The target is a DUF5615 domain-containing protein from Candidatus Curtissbacteria.

Target sequence: MKKIKTYYLDANCSYLSSYLRKQGSRVIETSRSRKFWHRDEREYLSDINKENAIFITQDTEFIQDLVTDRTAHSGVIYVDNKMDLQKRIDYVANAVVLVQAFTENAESNIKNKIIFSDENGIYITDGYTNYIFVSWSKLEE

Starting nanobody, numbered sequentially like the target: QVQLQESGGGLVQPGGSLRLSCAASGSTSGINVMGWYRQPPGKQREWVATIFGNHFKLYADSVKGRFAISRDNAKNTVYLQMNDLKPEDTAVYYCNARTEDSESWGQGTQVTVSS

The two are predicted to dock like this:
Amino acid sequence: MKKIKTYYLDANCSYLSSYLRKQGSRVIETSRSRKFWHRDEREYLSDINKENAIFITQDTEFIQDLVTDRTAHSGVIYVDNKMDLQKRIDYVANAVVLVQAFTENAESNIKNKIIFSDENGIYITDGYTNYIFVSWSKLEE
Amino acid sequence: QVQLQESGGGLVQPGGSLRLSCAASGSTSGINVMGWYRQPPGKQREWVATIFGNHFKLYADSVKGRFAISRDNAKNTVYLQMNDLKPEDTAVYYCNARTEDSESWGQGTQVTVSS
Repeated sequence: MKKIKTYYLDANCSYLSSYLRKQGSRVIETSRSRKFWHRDEREYLSDINKENAIFITQDTEFIQDLVTDRTAHSGVIYVDNKMDLQKRIDYVANAVVLVQAFTENAESNIKNKIIFSDENGIYITDGYTNYIFVSWSKLEE
Repeated sequence: QVQLQESGGGLVQPGGSLRLSCAASGSTSGINVMGWYRQPPGKQREWVATIFGNHFKLYADSVKGRFAISRDNAKNTVYLQMNDLKPEDTAVYYCNARTEDSESWGQGTQVTVSS
């Protein structure tokens, strides 16, 4: 039986919502939920973590703070806002496939991991010395 | 096989700046992650900064706001701009490069911040 992960979208990531929902993902847009209005991401991250959900953000300063403060989280997908829209959608979709695969095998595989992609492939890091890179070409095999 | 050569180290006064360079040669087309580590006198090697691909950068708390990592793919070179240097930044600085299948280290360059 497949587990379905919930993805919380940072306000500036709402453009991903319809695409991810069409792909079968559960999506919560923080910009459209009163629970998150006027709250810093740090304030509502604990609510996301209680659900073992994934946070999707374009905010590099937030991610650096997670690393600096060693803040526990259930997984974060970073989206580079300097990429064109279609690339951002495609790369997040691929990251979601990877997250789903980890979820089906073990819930903690992505705990405290930051996941992102560029033209070369997918990166998974804890923000310190541990990181994994998988090229797009290797994923297609 | 990737070879890494660091340069730009030296002696500098507190508050000064240095720019380290790390040139990669050999089988460089697969390098996706590059970073800097340092080994202070009598201590273990510690992480300083990493650049993932060309754009995503992370820093150790002790250097955040003072150091900046960057990468020039045309030259297969990663840089570390070190500003507002402090005596505790004194260390041998090592470059690291990683492909999907391998990891390589440079020989190190000495940075000494002397009051």

All structures and binding changes here are computational predictions, not measurements.

Q: Binder N32 in CDR1 rests on target F133, and G53 in CDR2 grazes target D118 and Y123. What happens to predicted binding in the N32W, G53D variant?

A: It likely drops sharply from the starting design, which remains the running best. No reliable pose emerges. Tryptophan may be too bulky, or aspartate may repel target D118.

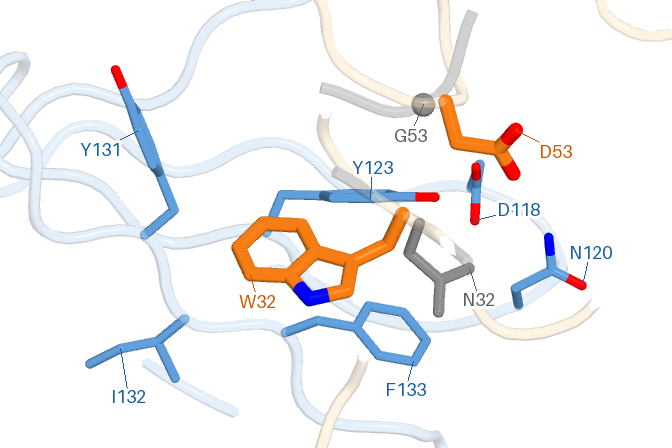
N32W and G53D near target D118, Y123 and F133, with old side chains gray, new ones orange and target residues blue. The close-ups each come from a single predicted structure, whose polar contacts are dashed; the text follows the consensus of the predictions, so the two can differ.

Q: In CDR2, H55 brushes target D80, while F56 lies against target T60, I63, Y78, I114 and F116. Will H55L with F56H let the binder engage more strongly?

A: No, far less strongly, by prediction, and the binder finds no convincing placement. Polar histidine probably suits that largely hydrophobic patch poorly, though H55L may contribute.

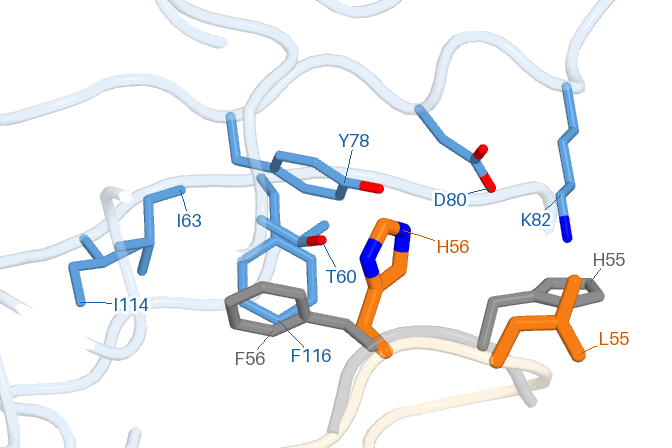
H55L and F56H, laid onto the earlier pose, near target Y78, D80 and F116.

Q: G53 skims target D118 and Y123, CDR2's L58 contacts target Q64, V67 and G127, and CDR3's D101 forms a salt bridge with target K138. Are G53R, L58T and D101V together favourable?

A: They look neutral in the model, so none is kept. R53 only grazes target D118 and N120. T58 loses target Q64 but hydrogen-bonds to the G127 backbone, while V101 gives up the salt bridge. Gains and losses may cancel.

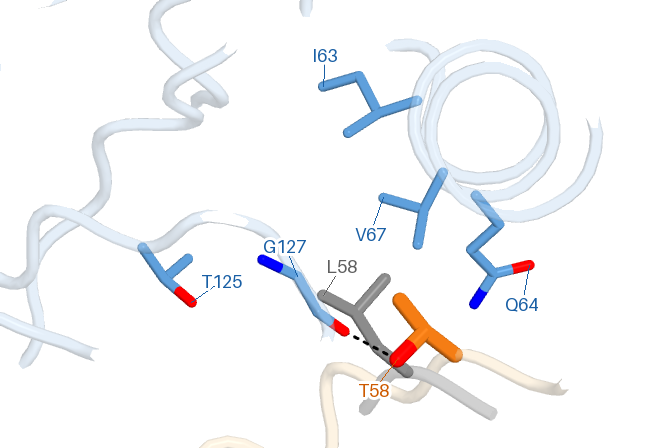
L58T beside target Q64, V67 and G127.

Q: CDR2's F52 sits against target F116, Y123, T125 and Y131, and F56 covers the patch around target Y78. How does binding respond to F52Y with F56H?

A: It is predicted to fall steeply. The pose shifts, and neither new residue holds a lasting contact. F56H appears in a second large loss, making it the likelier culprit, although it is never tested alone.

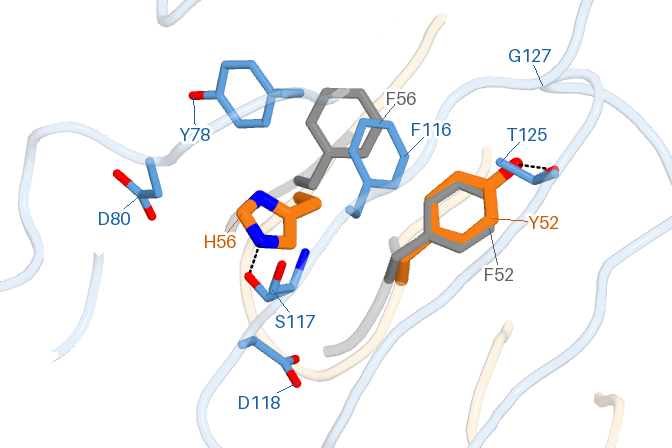
F52Y and F56H near target Y78, F116 and T125.

Q: Will changing the same two phenylalanines, both bordering target F116, by F52H and F56Y strengthen engagement?

A: No, the model expects much weaker binding and offers no dependable pose. Both rings become more polar, which may make them costlier to bury.

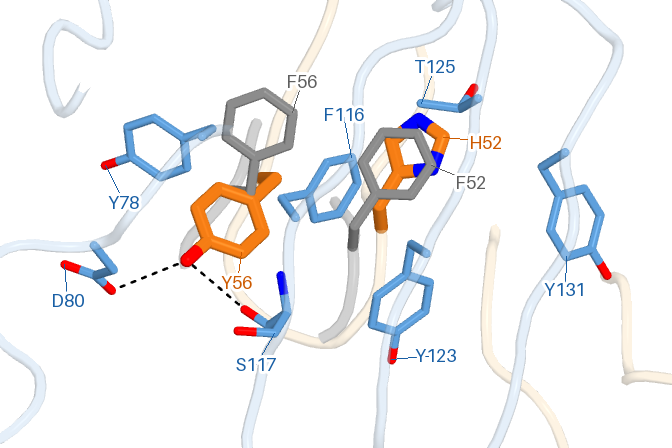
F52H and F56Y near target Y78, F116 and Y123.

Q: CDR2's Y59 hydrogen-bonds through its backbone to target Q64, and D101 pairs with target K138. Is Y59F with D101E favourable or unfavourable?

A: Neither; predicted binding hardly moves, and the starting design stays. F59 keeps the backbone bond, which needs no hydroxyl. E101 loses the salt bridge, suggesting that this pairing matters little.

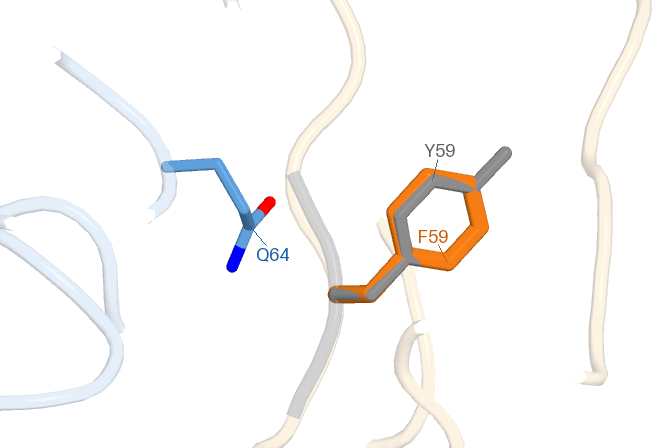
Y59F beside target Q64.

Q: F52 contacts target F116, Y123, T125 and Y131, and F56 the neighbouring patch around target I63. What happens in the F52S, F56L variant?

A: Computed binding drops heavily, with no trustworthy pose. Serine is probably too small to replace a ring among those aromatics, but the two effects cannot be separated here.

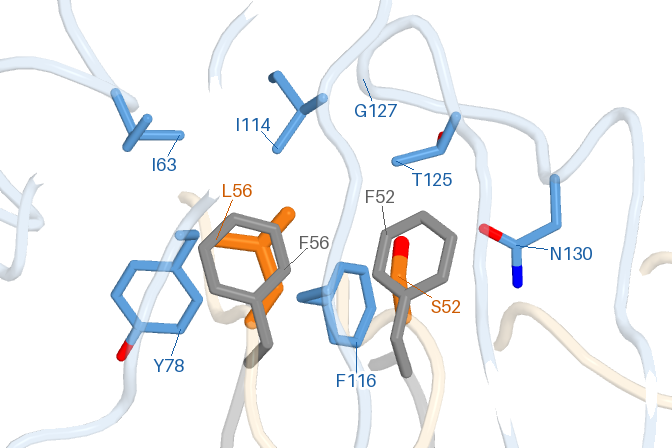
F52S and F56L near target I63, Y78, F116 and T125.

Q: N32 touches target F133, and CDR3's R98 leans on target Y131. Will N32H with R98A make the binder engage more strongly?

A: Yes, the prediction is stronger, and this becomes the running best. H32 keeps target F133 and adds N120, while A98 only grazes Y131. The ring may fill its space better, or removing arginine may relieve crowding.

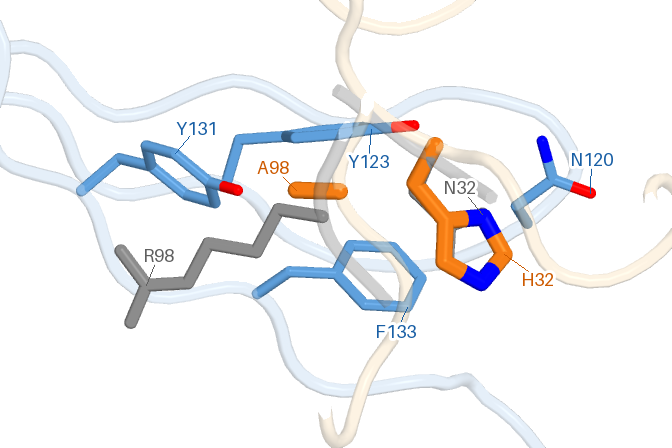
N32H and R98A with target N120, Y123, Y131 and F133.

Q: CDR1's S29 has no stable contact, F56 meets target I63, Y78, I114 and F116, and L58 meets target Q64, V67 and G127. Is combining S29E, F56L and L58T favourable?

A: Favourable, by prediction, and all three join the running best. E29 still holds no contact. L56 keeps the hydrophobic patch except I114, and T58 hydrogen-bonds to the target's G127 backbone. Binder H55 now hydrogen-bonds to target D80 and touches M83. Smaller side chains may let CDR2 settle more snugly.

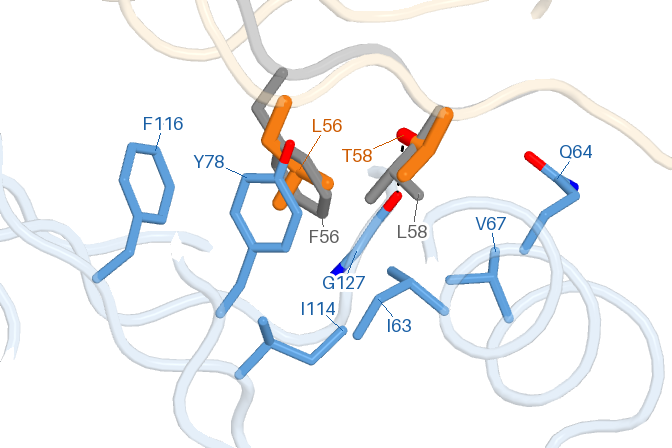
F56L and L58T with target I63, Y78, F116 and G127.

Q: CDR1's V33 contacts target Y123 and Y131, and L56 target I63, Y78 and F116. CDR3's E100 lies along target F133 and V134, hydrogen-bonds to S135 and forms a salt bridge with K138. What do V33K, L56F and E100D do to binding?

A: It likely goes down, so the running best stands. K33 loses target Y123, and F56 regains I114, but binder H55 loses its bond to target D80. D100 merely brushes target F133 and S135, apparently too short to make glutamate's polar links.

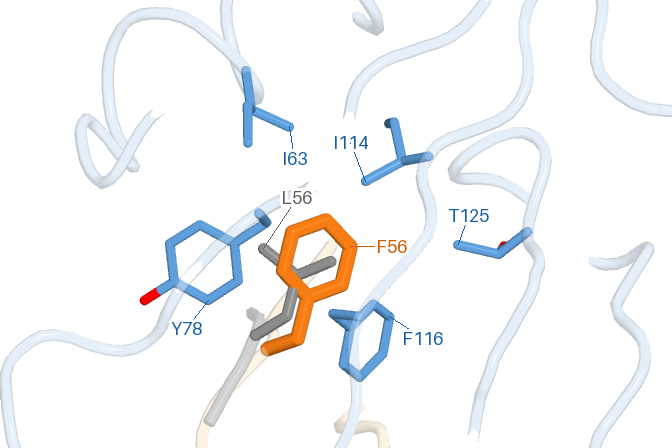
L56F with target I63, Y78, I114 and F116.

Q: V33 sits on target Y123 and Y131, and L56 on target I63, Y78 and F116. H55 hydrogen-bonds to target Y78 and D80 and contacts M83, F116 and D118. Will V33L, H55M and L56W tighten engagement?

A: No, predicted binding is far weaker. L33 loses target Y123, M55 loses both hydrogen bonds, and W56 trades target Y78 for Q64 and I114. Binder Y59 also loses its backbone bond, suggesting that the added bulk displaces CDR2.

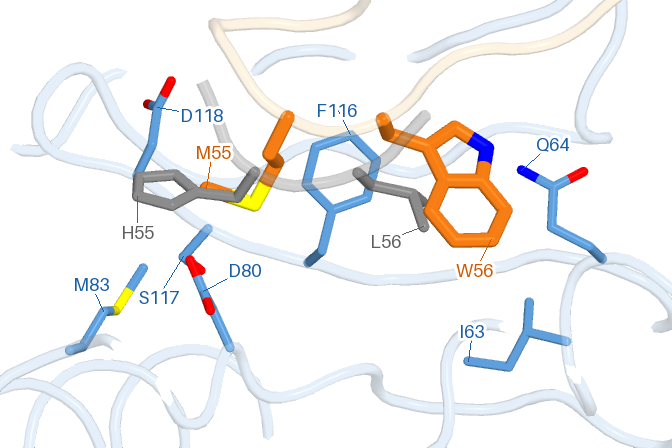
H55M and L56W near target I63, Q64, D80 and F116.

Q: CDR2's T50 hydrogen-bonds to the backbone of target Y128, G53 grazes target D118 and Y123, and D101 pairs with target K138. Are T50P, G53Y and D101E favourable together?

A: Strongly unfavourable in the model, with no credible pose. D101E was tolerated earlier, so suspicion falls on proline, which lacks threonine's hydroxyl and may distort the strand, or on tyrosine's bulk.

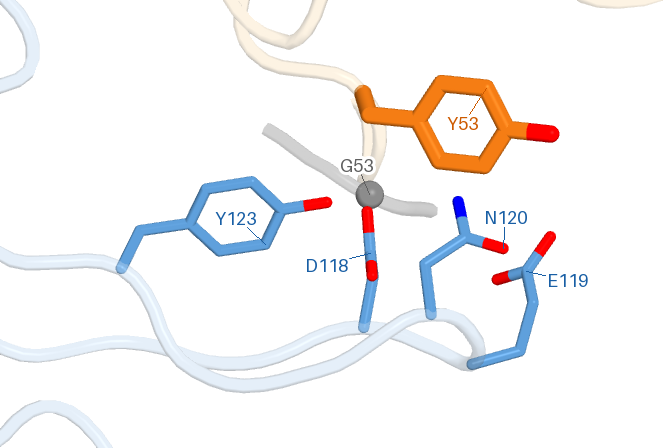
G53Y near target D118, N120 and Y123.

Q: With T50 bonded to target Y128 and G53 just reaching target D118 and Y123, what happens in the T50F, G53F variant?

A: Binding is expected to plunge, and the pose is again uncertain. Either ring could crowd the interface. Since arginine was tolerated at 53, size alone there is an incomplete explanation.

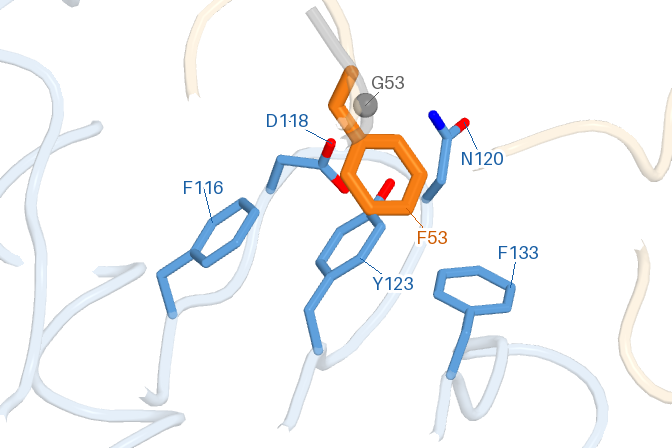
G53F, laid onto the earlier pose, near target D118, N120 and Y123.

Q: CDR1's G30 makes no steady contact, and F52 lies against target F116, Y123, T125, G127 and Y131. Will G30S with F52Y strengthen engagement?

A: Yes, it is predicted to, and both enter the running best. S30 still has no steady partner. Y52 keeps the aromatic contacts and adds a hydrogen bond to target T125, a plausible source of the gain. Its earlier loss alongside F56H thus probably reflects that companion mutation.

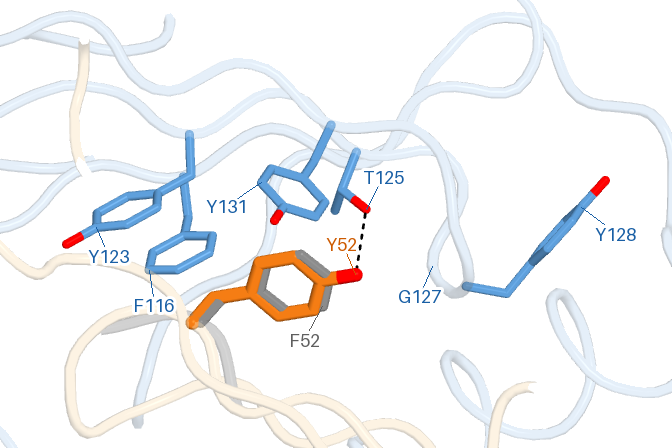
F52Y with target F116, Y123, T125 and Y131.

Q: H32 contacts target N120, Y123 and F133, Y52 hydrogen-bonds to target T125, and E100 bonds with target S135 and K138. Are H32N, Y52F and E100T favourable or unfavourable?

A: Markedly unfavourable, by prediction. N32 retains only target F133. F52 loses the hydrogen bond along with target Y123 and Y131, and T100 only skims target Y131 and F133. The losses probably add up.

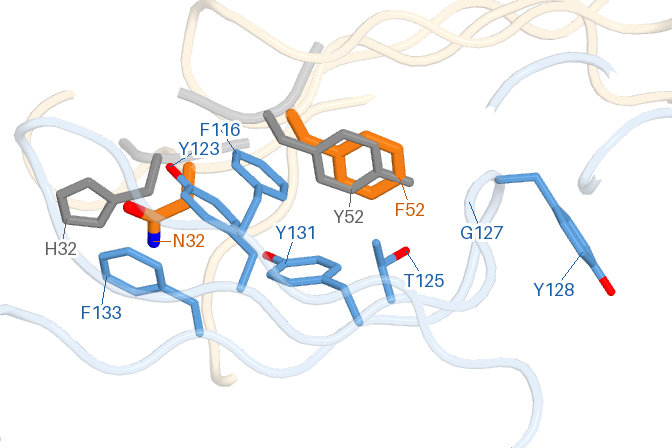
H32N and Y52F near target Y123, T125, Y131 and F133.

Q: H32 touches target N120, Y123 and F133, H55 hydrogen-bonds to target D80, and L56 rests on target I63, Y78 and F116. What happens to binding with H32N, H55F and L56F?

A: It likely falls a long way. N32 loses target N120, F55 cannot hydrogen-bond to target D80, and F56 moves off target Y78 toward V67, I114 and T125. Adjacent phenyl rings may reseat the loop unfavourably.

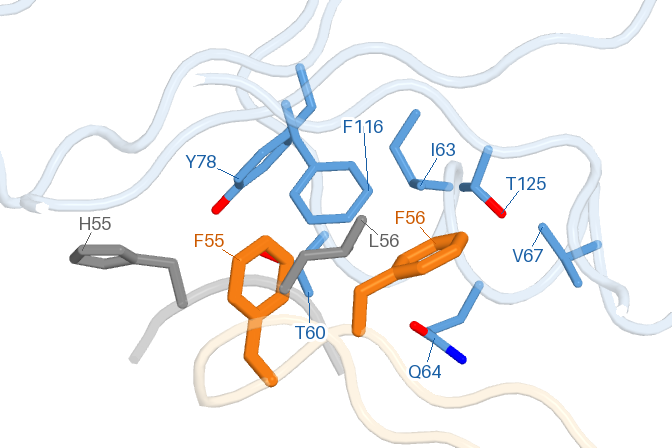
H55F and L56F near target I63, V67, Y78 and F116.

The best design overall carries S29E, G30S, N32H, F52Y, F56L, L58T and R98A. It has a confidently modelled interface and is predicted to bind far better than the start.

Final sequence: QVQLQESGGGLVQPGGSLRLSCAASGSTESIHVMGWYRQPPGKQREWVATIYGNHLKTYADSVKGRFAISRDNAKNTVYLQMNDLKPEDTAVYYCNAATEDSESWGQGTQVTVSS

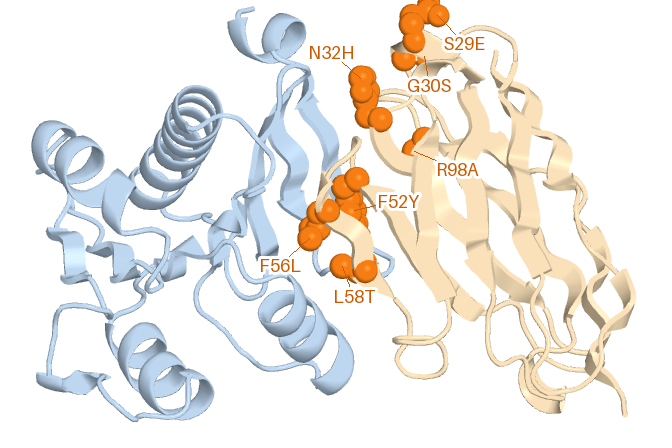
The final complex, with the target pale blue, the binder pale orange and changed side chains as orange spheres.

The predictions favour an interface centred on CDR2. Binder position 52 suits a large aromatic against target F116, Y123 and Y131, preferably tyrosine bonding to T125. Position 56 suits a hydrophobic side chain, with leucine in the best design, against target I63, Y78 and F116. Histidine at 55 and threonine at 58 add hydrogen bonds to target D80 and the G127 backbone. On the flanks, H32 and V33 cover the target's aromatics, and E100 has the length and charge to reach target S135 and K138. D101's salt bridge seems dispensable.

Mutations always came in groups, so individual preferences are inferences. The predictions argue against polar or oversized rings at 56, serine or histidine at 52, hydrophobic replacements at 55, longer side chains at 33, shorter ones at 100, tryptophan at 32, and replacing T50 while putting a ring at 53.